# Reviewing side-chain swaps in an antibody Fv against ZapA

The starting design is an antibody Fv that lies across a helical, largely acidic surface of the cell division protein ZapA from Thermodesulfobacteriota.

Target sequence: MKRLTIRFFDIDYVIKTDAQEDYVQKIASFIEDKVREISKVESSIVVPRSFLLAMLKITDDYFRVEKDFEEFKDRAEERSNRLLQILESSLKENESFSSGDGTRREEFGTEELEDSFKHR

Starting design: VH: QVQLVQSGPEVKKPGTSMKISCKASGFIFSDYSIQWVRQARGQRLEWIGWIDPESGETNYAQKFQERVTITRDMSTSTAYMELSSLRSEDTAVYYCAAARKHPSGFRYWGQGTLVTVSS VL: DIQMTQSPSSLSASVGDRVTITCRASQSVFSKLNWYQQKPGRAPKLLIYAAFRSPSGVPSRFSGSGSGTDFTLTISSLQPEDFATYYCQQYSSNPSTFGQGTKLEIK

Co-folded model of the target and the binder:
């Protein structure tokens, strides 16, 4: 655990963490930007240290879950496309009956997440 | 394999319309927005608009609002972009791209369609 | 419209160099900024989204930083395949707009 000084809405906070300083500051800045999207903040905002720590942790957890989900979707798409390729090759080579095996279907792929805060 | 396959090049006269198709495969069409971007030779990319295939909702850049129509066909997983009242400055390579509905940028891109507008 | 200005417009570098490219927005785009790589005759490829976040499959030598109006793409150790044109894109306001590009050439 090391002590980092993090700037949030022009106020410095000292926190203890094993995380890289530049990453923690990037998360803090990301949260600032989200606050400014919701409301027009022109000045310093003082928040309790515990609120800042919770926001940082929640944001880090969100980024980790999002990355894990995207990696999972990429692997599922890759496996589905490989399976379709194998089935298509087998069907083209076999003119005999396909009794009971699955009908080839268009696979639903996994997708990268779009920014959910981008309203349509 | 994820693909966005666009229709082939077009040569058009000024004042006419063009329509480009963008067929998606290898991913769930309804879970992405389909974005349209163009690039004139030697120029920067220019955003045109998007469609949400699930709802059919569209959003266009104001510059194109009066001339562009973006549609989709869910049964063929295909998006379309039509640009009317063509001018010589509309000559460009037109791209479709897919973006997830969470912040991820334009992850998948079509191969591009060259549209040439000349008299 | 929000204008995006990249610097430099071109640069030459050697394999192994650390390269930085900047992008300035005419007004705040918060963290709503993407970076793309484009090779001649090819569609762009996404490198960075949300100013600093890396999509799956993009090498770790690519990193992004900045918020508000000033953004930087960094390539920590240039590889032969990195010679291309790089574009930033804001998606904070309609219309989304791109920078004019930075052409990265082999020295």
């Amino acid at each position: 655990m090391k002590r980092l000084t993090i700037r949030f809405f022009d106020i410095d906070y000292v926190i203890k963490t094993d995380a890289q300083e530049d990453y923690v500051q990037k998360i803090a800045s990301f949260i600032e930007d989200k606050v400014r999207e919701i409301s027009k903040v022109e000045s310093s905002i003082v928040v309790p240290r515990s609120f800042l720590l919770a926001m940082l942790k929640i944001t880090d957890d969100y980024f980790r879950v999002e990355k894990d989900f995207e990696e999972f979707k990429d692997r599922a798409e890759e496996r589905s496309n490989r399976l379709l390729q194998i089935l298509e090759s087998s069907l083209k080579e076999n003119e005999s009956f396909s009794s009971g095996d699955g009908t080839r279907r268009e696979e639903f792929g996994t997708e990268e997440l779009e920014d959910s805060f981008k309203h349509r | 394999q994820v693909q966005l396959v666009q229709s082939g090049p077009e040569v058009k006269k000024p004042g006419t319309s063009m329509k480009i198709s963008c067929k998606a495969s290898g991913f769930i069409f309804s879970d992405y927005s389909i974005q349209w971007v163009r690039q004139a030779r030697g120029q920067r990319l220019e955003w045109i608009g998007w469609i949400d295939p699930e709802s059919g909702e569209t959003n266009y850049a104001q510059k194109f609002q009066e001339r562009v129509t973006i549609t989709r066909d869910m049964s063929t997983s295909t998006a379309y972009m039509e640009l009317s009242s063509l001018r010589s400055e509309d000559t460009a390579v037109y791209y479709c791209a897919a973006a997830r509905k969470h912040p991820s940028g334009f992850r998948y891109w079509g191969q591009g369609t060259l549209v040439t507008v000349s008299s | 419209d929000i204008q995006m200005t990249q610097s430099p417009s071109s640069l030459s570098a050697s394999v192994g160099d650390r390269v930085t490219i900047t992008c300035r927005a005419s007004q705040s785009v918060f963290s709503k900024l993407n970076w793309y790589q484009q090779k001649p005759g090819r569609a762009p490829k996404l490198l960075i989204y949300a100013a600093f976040r890396s999509p799956s499959g993009v090498p770790s030598r690519f990193s992004g930083s900045g918020s508000g109006t000033d953004f930087t793409l960094t390539i920590s150790s240039l590889q032969p395949e990195d010679f291309a044109t790089y574009y930033c894109q804001q998606y904070s306001s309609n219309p989304s707009t791109f920078g004019q590009g930075t052409k990265l050439e082999i020295k």

All structures and binding outcomes here are computed, and none has been measured. Numbering runs sequentially along each chain, without an antibody scheme. Binder residues are marked heavy or light; all others belong to ZapA.

In CDR-H3, heavy Arg100 and Arg107 form salt bridges with target Glu70 and Asp74, respectively. CDR-L1 covers target Asp33, Arg36 and Glu37, while CDR-L2 meets target Lys26, Phe63 and Glu66. Each candidate is made from the best design so far, called the working design, and compared with it.

## Heavy Arg107Tyr

This swap puts a neutral ring in place of the arginine paired with target Asp74. The candidate is predicted to associate less readily than the working design and is dropped. It cannot be placed reliably on ZapA, perhaps because the charge pairing is gone.

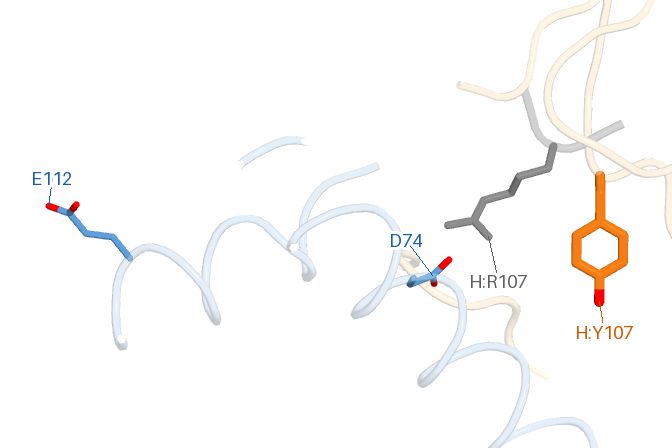
Heavy Arg107Tyr near target Asp74 and Glu112, with the old side chain gray, the new one orange and target residues blue. Each close-up shows one of several predicted models, with close polar atoms joined by dashes; the discussion ignores those that don't recur across predictions.

## Heavy Arg100Lys

Heavy Arg100 bridges to target Glu70 and rests against both it and the like-charged Lys73. Lysine lowers predicted affinity, so arginine stays. No dependable pose emerges, which suggests that charge alone cannot replace arginine's reach and broad hydrogen-bonding group.

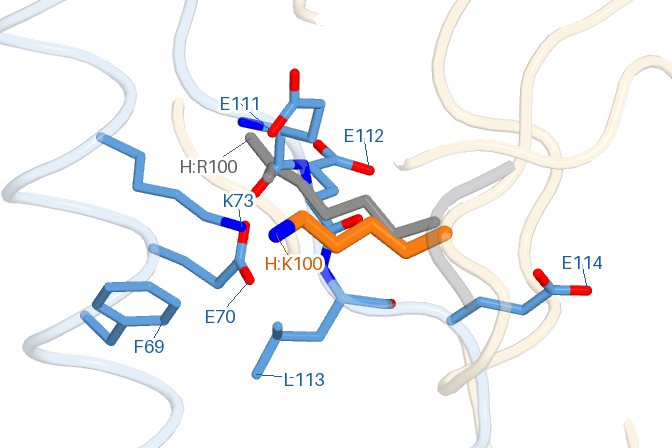
Heavy Arg100Lys laid onto the earlier design's pose, near target Phe69, Glu70 and Lys73.

## Heavy Arg100Tyr

The same arginine, beside target Glu70 and Lys73, now becomes tyrosine. The swap is predicted to be detrimental to binding and is set aside. The binding mode is uncertain, but a ring presumably cannot make up for the salt bridge.

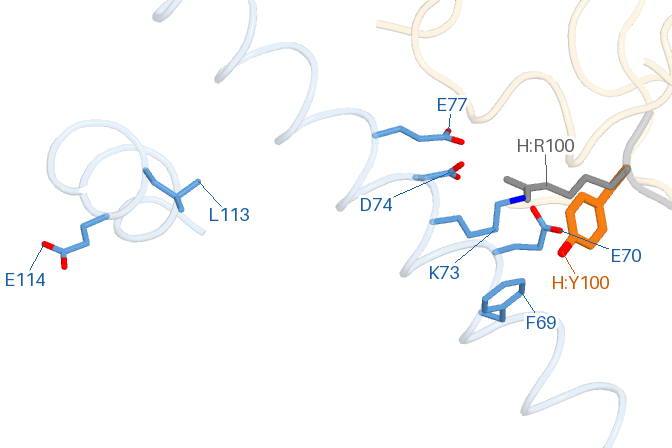
Heavy Arg100Tyr near target Glu70, Lys73 and Asp74.

## Heavy Asp52Trp

Heavy Asp52, in CDR-H2, has no persistent contact with ZapA. With tryptophan, binding is expected to hold, and the working design stands. The pose shifts and heavy Tyr108 gains a hydrogen bond to target Asp74, but the tryptophan finds no lasting partner, which may explain the tie.

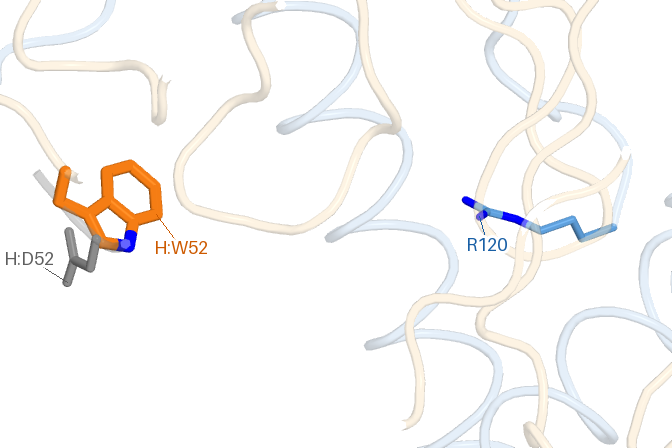
Heavy Asp52Trp with target Arg120.

## Heavy Arg100Gly

Glycine removes the side chain that meets target Glu70 and Lys73. The candidate is computed to bind less strongly and is discarded. As with lysine and tyrosine, its placement is unresolved, pointing to a need for arginine itself.

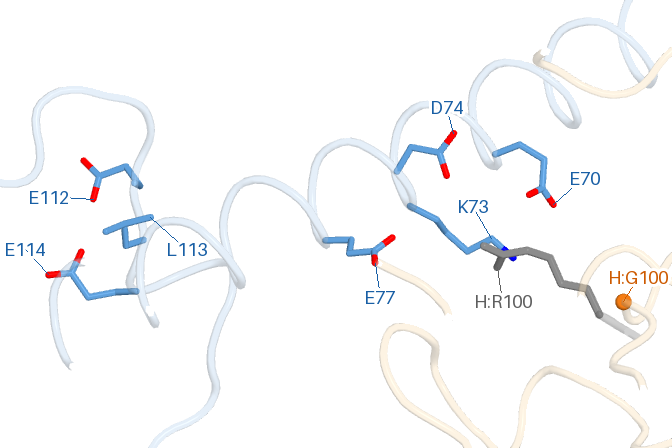
Heavy Arg100Gly near target Glu70, Lys73 and Asp74.

## Heavy Glu57Val + heavy His102Arg

Heavy Glu57 makes no regular contact, and heavy His102 only grazes target Tyr62 and Glu66. The prediction for the pair is probably no real difference in affinity, and neither is kept. In a shifted pose, heavy Arg102 packs and pairs with target Glu66 while the valine stays unengaged. The contacts do not explain why the new bridge brings no gain.

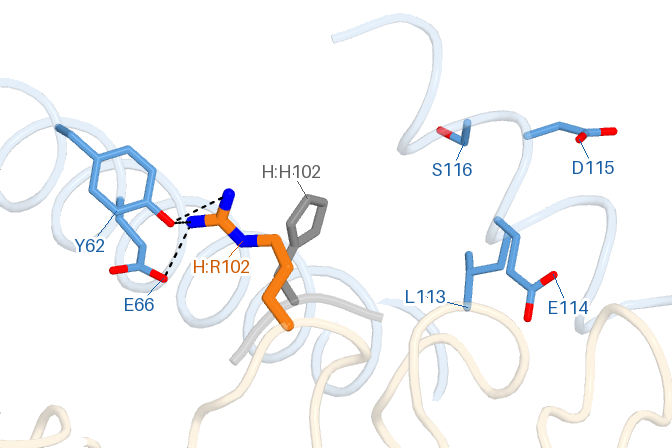
Heavy His102Arg near target Tyr62 and Glu66.

## Heavy Ile28Phe

Heavy Ile28, in CDR-H1, has no consistent partner. The phenylalanine candidate is predicted to associate more readily and becomes the working design. The new residue lies against target Ala76, Glu77 and Arg120, with a backbone hydrogen bond to Glu77. The pose shifts, and heavy Arg100 gains a bridge to target Asp74. The larger ring likely reaches surface that isoleucine misses.

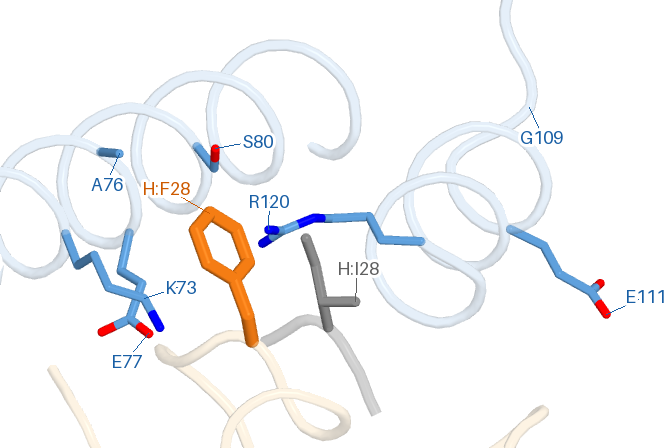
Heavy Ile28Phe near target Ala76, Glu77 and Arg120.

## Light Ser31His

Light Ser31 hydrogen-bonds to target Asp33 through both backbone and side chain. Histidine raises predicted affinity and is carried forward. It preserves those bonds and also settles against target Ser29 and Phe30, so the benefit plausibly comes from added packing at no polar cost.

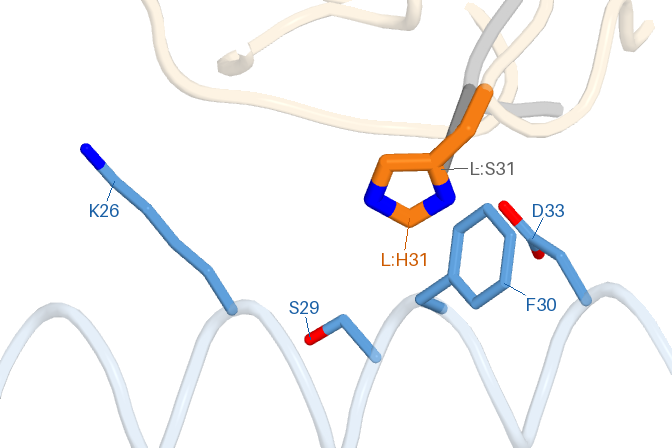
Light Ser31His near target Ser29, Phe30 and Asp33.

## Light Phe30Ser

Light Phe30 spans target Asp33, Arg36 and Glu37. Serine is modelled as detrimental to binding and is rejected. It reaches only target Asp33, and the bridges from light Lys32 to target Glu37 and from heavy Arg107 to its current partner, target Glu70, disappear. Some new heavy-chain packing apparently fails to compensate.

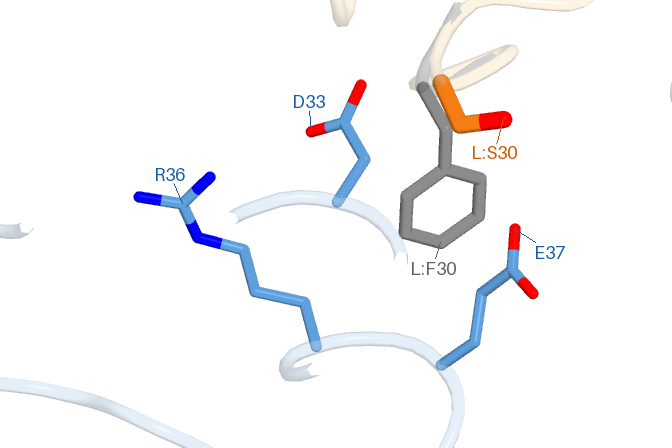
Light Phe30Ser near target Asp33, Arg36 and Glu37.

## Light Phe52Trp

Light Phe52 nestles among target Lys26, Phe30 and Phe63. With tryptophan, binding is expected to fall, so phenylalanine remains. The bigger ring trades target Phe30 for Tyr23, and heavy Arg107 loses its bridge to target Glu70. This patch seems to fit the smaller ring better.

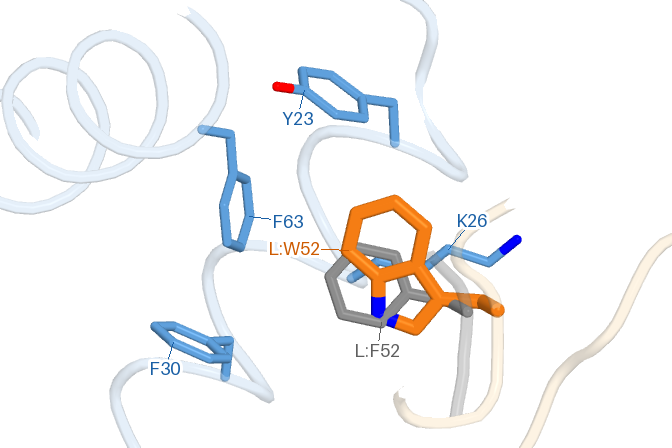
Light Phe52Trp near target Tyr23, Lys26, Phe30 and Phe63.

## Heavy Phe27Tyr + light Phe30Leu

Heavy Phe27 rests on target Glu77, and light Phe30 on target Asp33, Arg36 and Glu37. This candidate is computed to bind far less strongly and goes no further. Both new residues keep those partners, but heavy Phe28 loses its hold on target Ala76 and Glu77. That disturbance may contribute, though the loss cannot be assigned to either swap.

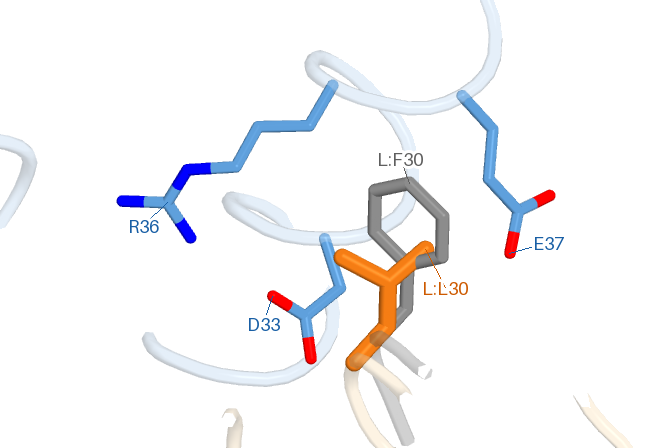
Light Phe30Leu near target Asp33, Arg36 and Glu37.

## Light Phe52Lys

Lysine replaces the ring lying among target Lys26, Phe30 and Phe63. The prediction reads as a large loss in affinity, and the swap is dropped. No trustworthy pose results. A positive charge probably sits poorly between aromatic rings and another lysine.

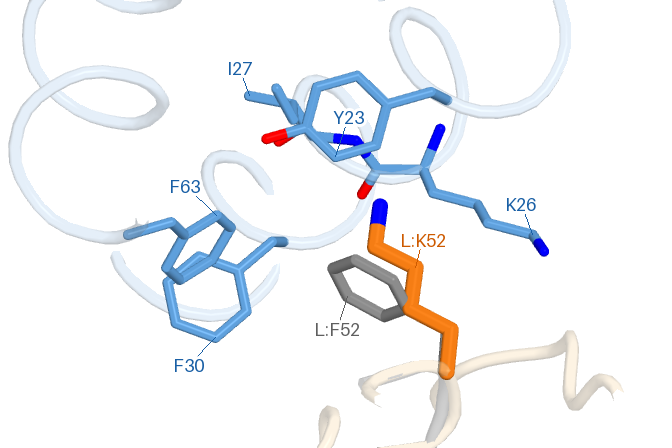
Light Phe52Lys laid onto the earlier design's pose, near target Lys26, Phe30 and Phe63.

## Heavy Gly26Tyr + heavy Tyr108Arg

Heavy Gly26 makes a backbone hydrogen bond to target Asn81, while heavy Tyr108 just brushes target Asp74 and Glu77. The candidate is predicted to associate more readily, and both swaps enter the working design.

Heavy Tyr26 lies along target Asn81, Leu84 and Gln85, and heavy Arg108 bridges to target Asp74 and Glu77. As the pose shifts, light Tyr49 and Ser56 gain hydrogen bonds to target Glu66 and Glu71, respectively. Wider packing and better charge matching may both help, but neither swap is tested alone.

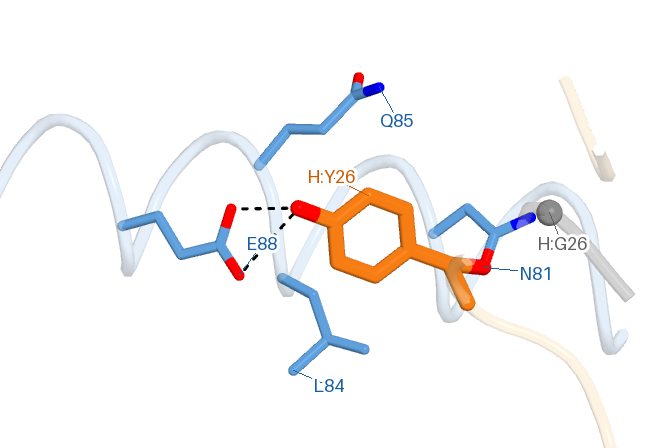
Heavy Gly26Tyr near target Asn81, Leu84, Gln85 and Glu88.

## Heavy Arg107Lys

Heavy Arg107 now leans on target Glu70 and forms a salt bridge with it. Lysine leaves predicted affinity about unchanged and is not adopted. It pairs with target Asp74 instead, while heavy Arg100 gains a bridge to target Glu77 and light Tyr49 loses its hydrogen bond. With several acids nearby, either cation seems to serve, whereas the earlier tyrosine does not.

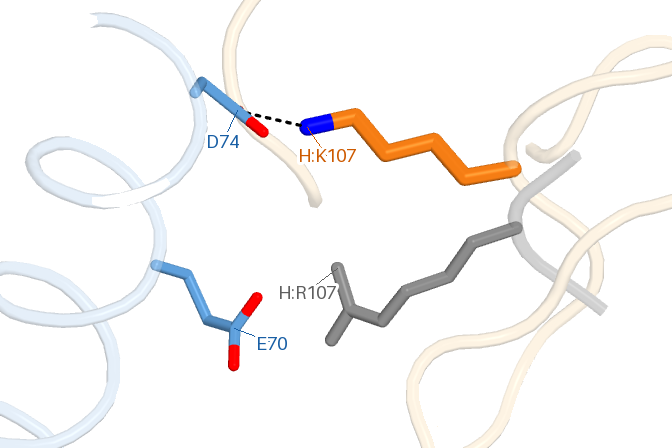
Heavy Arg107Lys near target Glu70 and Asp74.

## Light Lys32Asn

Light Lys32 forms a salt bridge with target Glu37. Asparagine is predicted to be roughly neutral for binding, and lysine stays. The shorter side chain hardly reaches the glutamate, suggesting that this bridge adds little, as is common for charge pairs exposed to water.

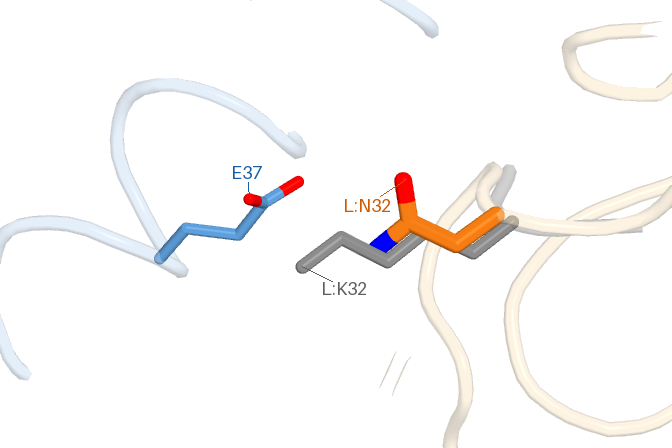
Light Lys32Asn with target Glu37.

## Light Lys32Thr + light Arg53Asn

Light Lys32 pairs with target Glu37. Light Arg53 lies on target Phe63, hydrogen-bonds to its backbone and bridges to target Glu66. With both swapped, binding is expected to fall sharply, and the candidate is discarded. Its position on ZapA is undetermined. The tolerance of asparagine at light 32 makes the lost arginine the likelier cause, although threonine's effect is not isolated.

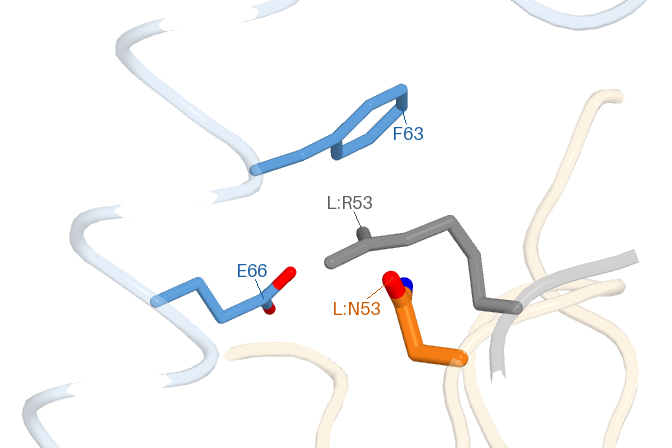
Light Arg53Asn near target Phe63 and Glu66.

## Heavy Gly26Tyr + Ile28Phe + Tyr108Arg, with light Ser31His

The best design overall carries these four swaps: VH: QVQLVQSGPEVKKPGTSMKISCKASYFFFSDYSIQWVRQARGQRLEWIGWIDPESGETNYAQKFQERVTITRDMSTSTAYMELSSLRSEDTAVYYCAAARKHPSGFRRWGQGTLVTVSS VL: DIQMTQSPSSLSASVGDRVTITCRASQSVFHKLNWYQQKPGRAPKLLIYAAFRSPSGVPSRFSGSGSGTDFTLTISSLQPEDFATYYCQQYSSNPSTFGQGTKLEIK

Its predicted binding is far better than that of the starting design, though the modelled interface is only moderately certain.

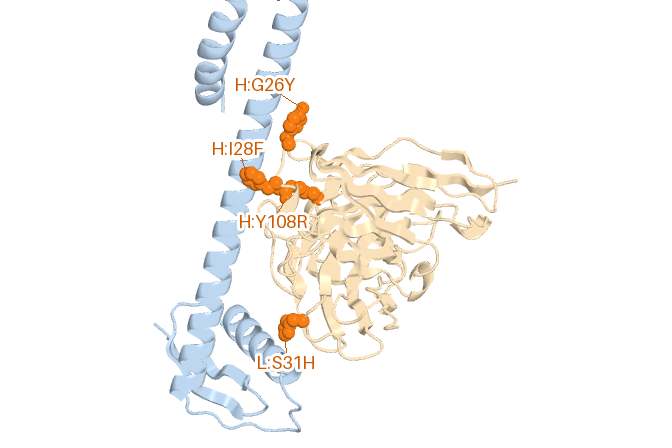
The whole final complex, with ZapA pale blue, the binder pale orange and the side chains that differ from the start as orange spheres.

## What ZapA wants from a binder

The predictions favor positive side chains facing target Glu70, Asp74 and Glu77. Heavy 100 prefers arginine over every alternative tried, and heavy 107 accepts arginine or lysine. Arginine at heavy 108 is favored together with tyrosine at heavy 26. Light Arg53, facing target Phe63 and Glu66, also looks worth preserving. Salt bridges do not all count equally, however: adding one at heavy 102 or removing one at light 32 comes with little predicted change.

The predictions also favor rings laid against the helices: phenylalanine at heavy 28, light 30 and light 52, and histidine at light 31, where it keeps the hydrogen bonds to target Asp33. They argue against tyrosine at heavy 107, extra bulk or positive charge at light 52, serine at light 30, and the pairs heavy Phe27Tyr + light Phe30Leu and light Lys32Thr + light Arg53Asn.